Engineer: What is the target?

Analyst: It is a RelE family toxin from a type II toxin-antitoxin system of Abiotrophia, possibly just one domain of the protein.

Engineer: And the site?

Analyst: It spans the N-terminal residues and the strand after them, a neighbouring strand and loop near the C-terminus, and a lysine-rich helical surface. All structures and outcomes here are computed, not measured, so real binding may differ.

Engineer: Here is the target sequence: MRQIQYSKDAFKFLKKQSKQDSARIISAIERKLPDEDDGPLIGHPPFRKLRVGNFRVIYVNNDVIEIVNIGNRGEIYRRIP

The starting antibody Fv is: VH: QVQLVQSGAEVKKPGSSVKVSCKASGGTFGISAASWVRQAPGQGLEWMGWILIFIDLINYAQKFQGRVIITADESSNTAYMELNSLKSEDTAVYYCAKPDLNGEWWDIRELASRLEIWGQGTMVTVSS VL: DIVLTQTPLSLPVSLGDQASISCRSSQSVVYSNGEQYLHWYLQKPGQSPKLLIYKVSNRFSGVPDRFSGSGSGTDFTLKISRVEAEDLGVYFCSQLDYSLTVTFGAGTKLELK

This is the structural model for those sequences.
């Protein structure tokens, strides 16, 4: 059982979204991870993904759940560290 | 190193509104929250709500939903709490508080609940 | 909402005594991430509250090691191994639930006999 932590880049993305979209993304992260995700980010271990509508959450499942970045569906590969 | 400085005491009539300010001094809010907690004379602590200032995400206690407005102005490092339709039972000291979590990673639940830095409190008296 | 019940409401002590304060929640405070966001505060007379213990058992910076927190699920305890005059005041527990709402216990007043 693990703590969920957000990077500065994840928060920068959330800042750019509407309040409703930010709330929906955070709710999905806090309710679903790590048990209900959308699998590994293909070709980019150790990253995993969670889909929230047109948004994609990139995370790593370590001792803590690290929310590395968040992006739109078409932009997700540009947000990989 | 950061201090929270609140606006001065206020005396209000029932049915009016009050807006309390909470300014971060000696730094900025940064990636942080401002939480509002009140304490009626001789009573315990009562949470009113918080705002995640960086992303402007707000949560209110159900008791205050519809009467309270929590806002922040990131450029002035100031958070605000406005309470409308005041009643005598709203007589209390109103505190703002925040976490002081630094680093590269933040837990939203710690931001919303871990009240490390407290303002001095603002006495609001509601009397006819 | 989760209700936090503190016992006792008043705890008379002599300086040097051990003290033990209970906080019980109406529901488990363990949520999907496995953490327990249960915190303890001390409010000295005429002062703002101060954080003592965060997430059940972690002492906040500058808090003496005579303070310890423990518990899990619904039952939590704050212990003071040897009460000093500066420890007198009202102790509050708080919790954060999965909907990100906060509640406080009613407080326990630690006072001299």
């Amino acid at each position: 059982m693990r703590q969920i932590q957000y990077s500065k880049d994840a928060f920068k993305f959330l800042k750019k979204q509407s309040k409703q979209d930010s709330a929906r993304i955070i709710s999905a992260i806090e309710r679903k991870l790590p048990d209900e995700d959308d699998g590994p980010l293909i070709g980019h271990p150790p990253f995993r993904k969670l889909r929230v509508g047109n948004f994609r959450v990139i995370y790593v499942n370590n001792d803590v759940i690290e929310i590395v970045n968040i992006g739109n569906r078409g932009e997700i590969y540009r947000r990989i560290p | 190193q950061v201090q929270l400085v609140q606006s001065g005491a206020e005396v209000k009539k029932p049915g009016s509104s009050v807006k309390v300010s909470c300014k971060a001094s000696g730094g900025t809010f940064g990636i942080s929250a401002a939480s509002w907690v009140r304490q009626a004379p001789g009573q315990g602590l009562e949470w009113m709500g918080w705002i995640l200032i960086f992303i402007d995400l707000i949560n209110y206690a159900q008791k205050f939903q519809g009467r309270v407005i929590i806002t922040a102005d990131e450029s002035s490092n100031t958070a605000y709490m406005e309470l409308n339709s005041l009643k005598s039972e709203d007589t209390a000291v109103y505190y703002c508080a925040k976490p002081d979590l630094n680093g590269e990673w933040w837990d939203i639940r710690e931001l919303a609940s871990r009240l490390e830095i407290w303002g001095q409190g603002t006495m609001v008296t509601v009397s006819s | 909402d989760i209700v936090l019940t503190q016992t006792p409401l008043s705890l008379p002590v002599s300086l040097g005594d051990q003290a033990s304060i209970s906080c019980r929640s109406s529901q488990s405070v363990v949520y999907s991430n496995g953490e327990q966001y249960l915190h303890w505060y001390l409010q000295k007379p005429g002062q703002s509250p101060k954080l003592l213990i965060y997430k059940v058992s972690n002492r906040f910076s500058g808090v003496p090691d005579r303070f310890s927190g423990s518990g899990s699920g619904t039952d939590f305890t704050l212990k003071i191994s040897r009460v000093e005059a500066e420890d007198l005041g009202v102790y509050f527990c708080s919790q954060l639930d999965y909907s990100l709402t906060v509640t406080f216990g009613a407080g326990t007043k630690l006072e001299l006999k």

Numbering is sequential along each chain. H: and L: mark the antibody's heavy and light chains, and target residues have no prefix. What does H:W105S do in the first round?

Analyst: It scores far below the start. In CDR-H3, H:W105 lies against Q5, Y6, S7, E66 and V68, spanning both strands. With serine there is no reliable binding pose, probably because so small a side chain cannot replace the broad indole ring.

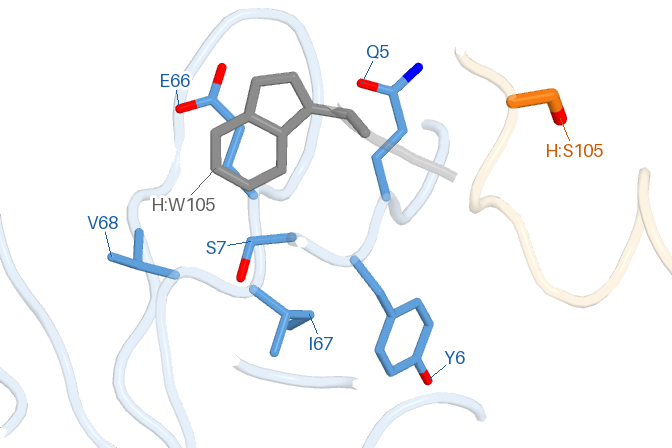
H:W105S is overlaid on the earlier pose near Y6, E66 and V68, with the old side chain gray, the new one orange and target residues blue. Only one of the repeated predictions is pictured each time, with dashes for its possible hydrogen bonds; the text counts only contacts that most of the models share.

Engineer: What about H:F54H, H:L57D and H:D107R together?

Analyst: They rank far worse, and the complex becomes uncertain. In CDR-H2, H:F54 rests on F11, K12 and K15, and H:L57 on A23, while H:D107 in CDR-H3 hydrogen-bonds to Q3. More polar side chains may suit those CDR-H2 contacts poorly, but the charge reversal could also be responsible.

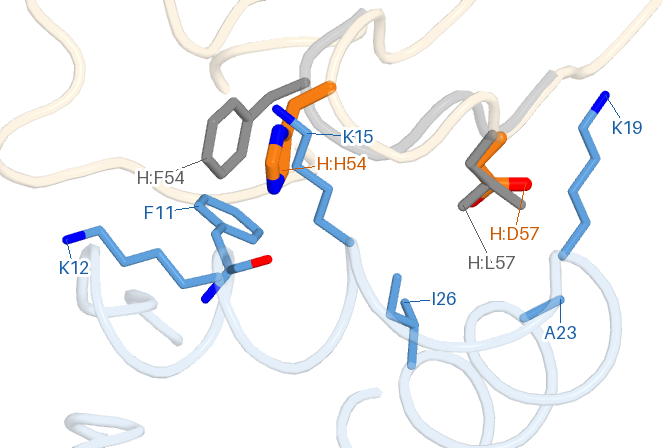
H:F54H and H:L57D are overlaid on the earlier pose near F11, K15 and A23.

Engineer: How do H:W106Y, L:N33D and L:E35T fare?

Analyst: This set scores far above the start and becomes the current lead. H:Y106 gives up contact with S7 but keeps the backbone hydrogen bond to Y6 and the packing on K8 and F11, so a smaller aromatic ring seems sufficient. In CDR-L1, L:D33 loses the asparagine's hold on R2 but still touches Q3, and L:T35 hydrogen-bonds to Q3 where glutamate only touched it. L:Y98 also reaches M1. No single change can take the credit.

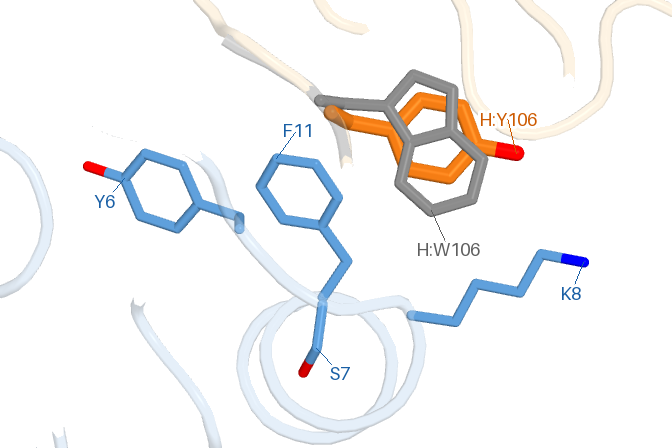
H:W106Y is shown with Y6, S7, K8 and F11.

Engineer: Building on that, what of H:I53P, H:D56Y and H:E110D?

Analyst: They rank better and are carried forward. H:Y56 packs on K19, as aspartate did, and its ring may suit the lysine's hydrocarbon stem. Positions H:53 and H:110 make no lasting target contact just before or after. Elsewhere, H:R109 gains hydrogen bonds to Q3 and the I4 backbone, and L:S32 meets R2, while H:I108 leaves I26. The benefit could be partly indirect.

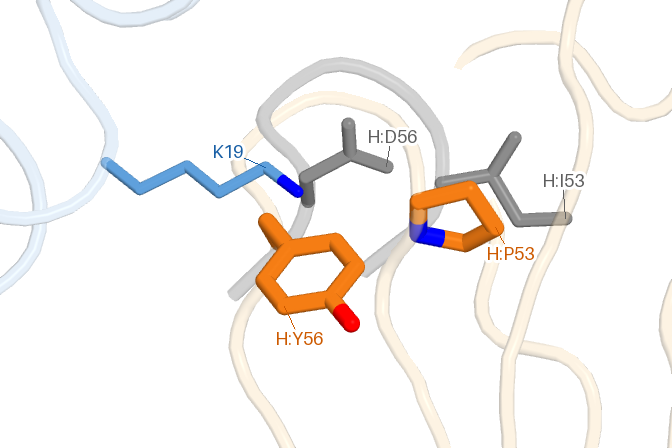
H:D56Y and H:I53P are shown with K19.

Engineer: And H:D107S alone?

Analyst: It is predicted to be helpful and joins the current lead. Aspartate and serine both only graze Q3 and I4, and H:I108 loses contact with F11, so the contacts do not explain the gain.

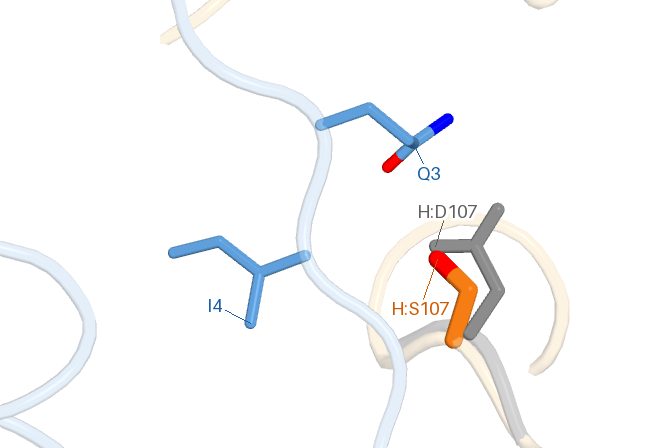
H:D107S is shown beside Q3 and I4.

Engineer: Suppose H:W105S comes with L:D97G and L:L100G.

Analyst: That falls far below the current lead, with no dependable pose. The CDR-L3 residues have no steady target contact, though glycines could loosen their loop. Losing the tryptophan's cover over the strands is the likelier cause, given the first round.

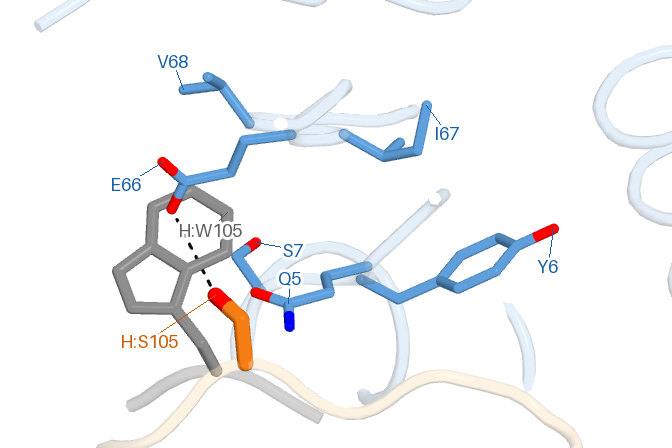
H:W105S is shown with Q5, Y6, S7, E66 and V68.

Engineer: And H:W105S by itself on the current lead?

Analyst: It too ranks far worse. The antibody has no confident placement even without the glycines, so the accumulated changes apparently cannot make up for the ring on Y6, V68 and their neighbours.

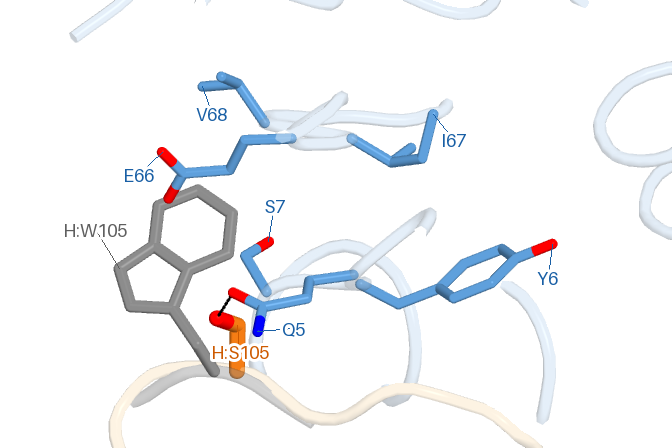
H:W105S appears against the strand residues Q5 to S7 and E66 to V68.

Engineer: What happens with L:Q36T?

Analyst: The prediction is that it is very harmful. Neither side chain holds a contact with the target, but other bonds shift. H:R109 trades the backbone of I4 for that of R2, L:S32 loses its bond to the Q3 backbone, and L:D33 leaves V64 while bonding to Q3. The glutamine may help position CDR-L1.

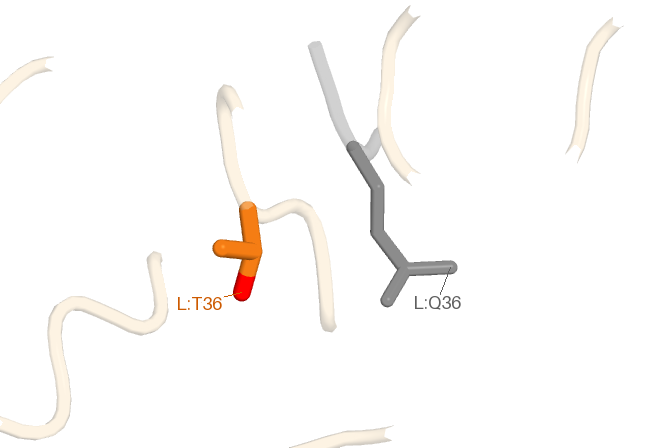
L:Q36T is shown, with no target residue near enough to draw.

Engineer: How about H:E104K, H:Y106I and L:Y31N?

Analyst: Together they score far below the current lead, and no clear pose emerges. H:E104 shares a backbone hydrogen bond with K8, so a lysine there might face charge repulsion. The other changes remove aromatic rings, that of H:Y106 from K8 and F11 and that of L:Y31 from M1 and Q3. Any of these could matter.

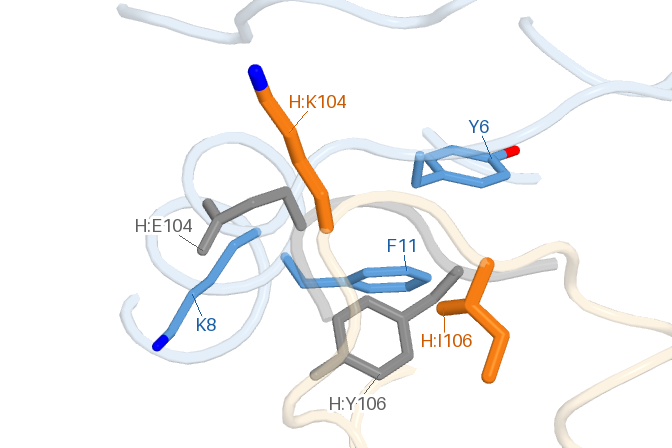
H:Y106I and H:E104K are shown with Y6, K8 and F11.

Engineer: What if the changes are H:I55V, H:E104N and H:Y106R?

Analyst: The design ranks far worse, its binding mode unresolved. Valine shortens the side chain that reaches L14 and I26. Asparagine removes a negative charge near K8, and arginine replaces the ring there with a positive one. These are plausible costs, but this round cannot separate them.

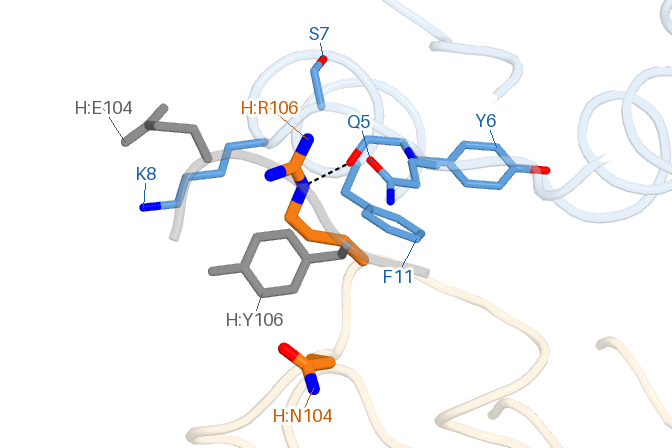
H:Y106R and H:E104N are shown near Y6, K8 and F11.

Engineer: Take H:S107G, L:V30I and L:Y31R.

Analyst: That combination is predicted to be very harmful, and the pose is uncertain. H:S107 only brushes Q3 and I4, as L:V30 does M1. L:Y31 has more contact to lose, on M1 and Q3, and arginine would put positive charge near R2. Glycine may also make CDR-H3 too flexible.

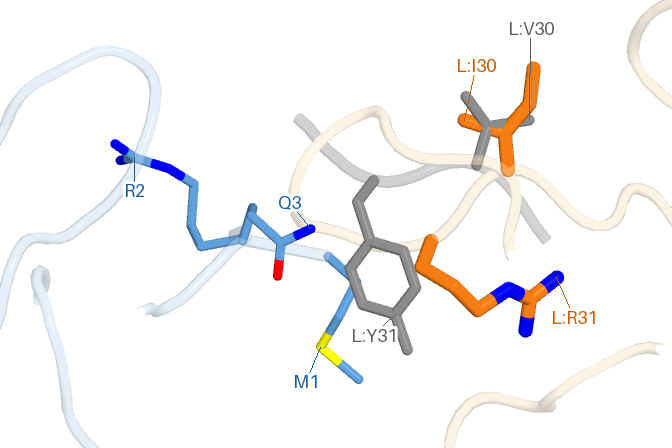
L:Y31R and L:V30I are overlaid on the earlier pose beside M1, R2 and Q3.

Engineer: Where do H:E104D, L:D33N and L:Y98F land?

Analyst: They score far below the current lead, conservative as they are. H:D104 keeps the backbone bond to K8, and L:F98 stays on M1. However, L:N33 retains Q3 without V64, L:S32 loses R2 and the Q3 backbone, and H:R109 loses the I4 backbone. L:Y37 gains packing on Q3, which apparently does not offset the disruption around the N-terminus.

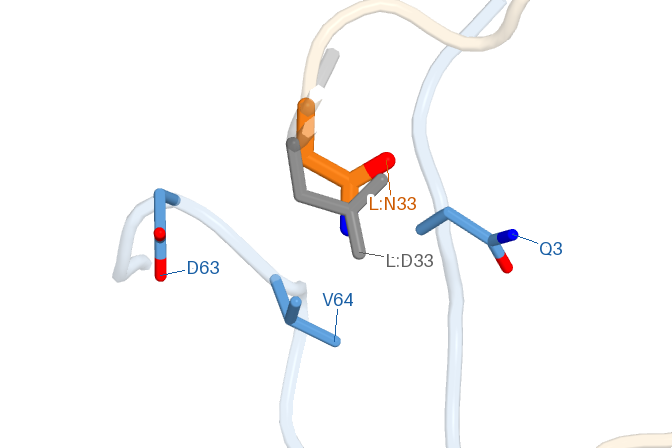
L:D33N is shown with Q3, D63 and V64.

Engineer: What comes of H:Y106F, H:R109G and L:Y31Q?

Analyst: Their ranking is far worse. H:F106 keeps the Y6 backbone bond and K8 but loses F11. Glycine removes the H:R109 salt bridge to E30 and its bond to I4, and L:Q31 no longer holds M1 or Q3. H:F29 moves onto K8, F11 and K12, while H:I31, H:I55 and H:I108 lose F11, L14 and Y6 respectively. With losses this widespread, no one change can be blamed.

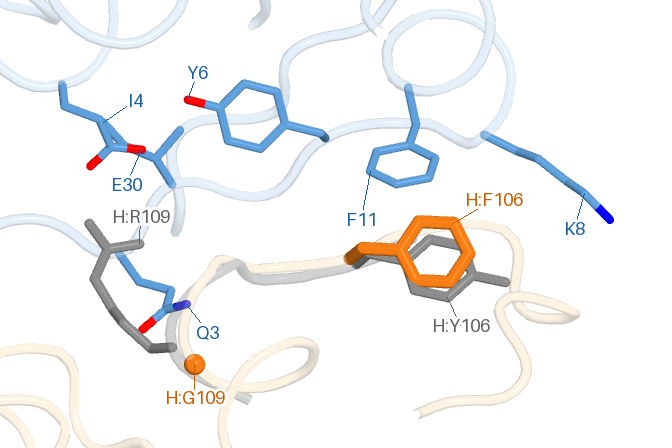
H:Y106F and H:R109G are shown with I4, Y6, K8, F11 and E30.

Engineer: And L:L96V in CDR-L3?

Analyst: It scores far below the current lead. Neither residue has a stable target contact. H:Y56 gains S18 and S22, but H:R109 again loses the I4 backbone. The leucine may support CDR-H3 from within the antibody, though the contacts alone do not establish why the drop is so large.

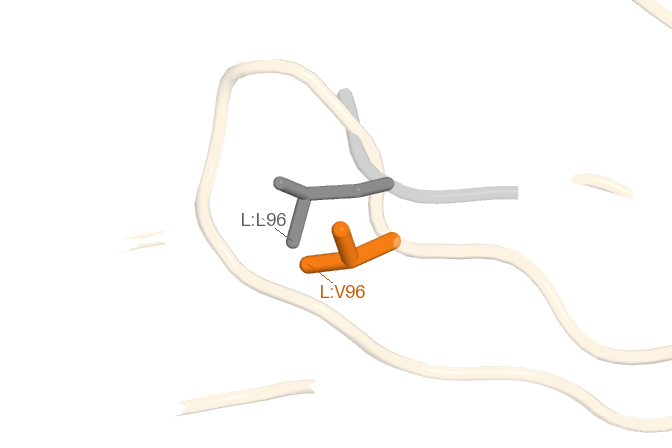
L:L96V is shown, with no target residue within drawing range.

Engineer: What about H:Y56D, H:W105T and H:R109F?

Analyst: They are predicted to be very harmful, leaving no trustworthy pose. Aspartate removes the ring on K19, threonine is much smaller than the tryptophan covering the strands, and phenylalanine cannot form a salt bridge with E30. The threonine may be enough to explain it, judging by serine, but it is not isolated here.

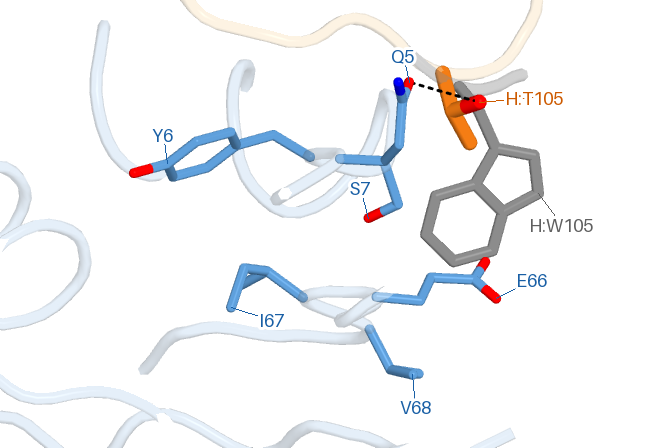
H:W105T is shown with Q5, Y6, S7, E66 and V68.

Engineer: Which design is best overall?

Analyst: The one from round five, which ranks far better than the start and has a confidently predicted interface. It carries H:I53P, H:D56Y, H:W106Y, H:D107S, H:E110D, L:N33D and L:E35T.

Its sequence is: VH: QVQLVQSGAEVKKPGSSVKVSCKASGGTFGISAASWVRQAPGQGLEWMGWILPFIYLINYAQKFQGRVIITADESSNTAYMELNSLKSEDTAVYYCAKPDLNGEWYSIRDLASRLEIWGQGTMVTVSS VL: DIVLTQTPLSLPVSLGDQASISCRSSQSVVYSDGTQYLHWYLQKPGQSPKLLIYKVSNRFSGVPDRFSGSGSGTDFTLKISRVEAEDLGVYFCSQLDYSLTVTFGAGTKLELK

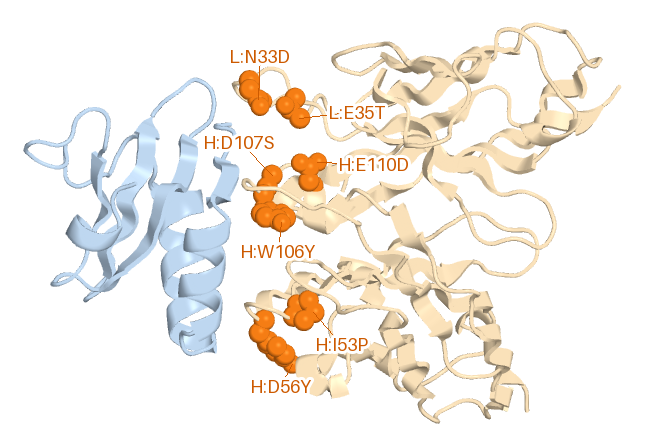
The final complex has the target in pale blue, the antibody in pale orange and the changed side chains as orange spheres.

Engineer: So what does this target want from a binder?

Analyst: Most clearly, the predictions favor a large aromatic side chain at H:105, where tryptophan covers the strands around Y6 and V68. Beside it, H:E104 and H:Y106 make backbone bonds to K8 and Y6, the tyrosine ring meets F11, and H:R109 links I4 and E30. On the helical surface, the favored design places hydrophobic H:I31 and H:F54 on F11, H:I55 on L14 and I26, and H:Y56 on K19, with acidic H:E74 opposite K15. At the N-terminus, it uses aromatic L:Y31 and L:Y98 on M1, and small polar L:S32 and L:D33 around Q3. Support for these other positions comes from contacts and grouped changes, so it is less direct.

The predictions argue against shrinking H:W105 and, more tentatively, against adding positive charge near K8 or R2. They also favor keeping L:Q36 and L:L96, which have no steady target contact yet seem to hold the binding loops in place.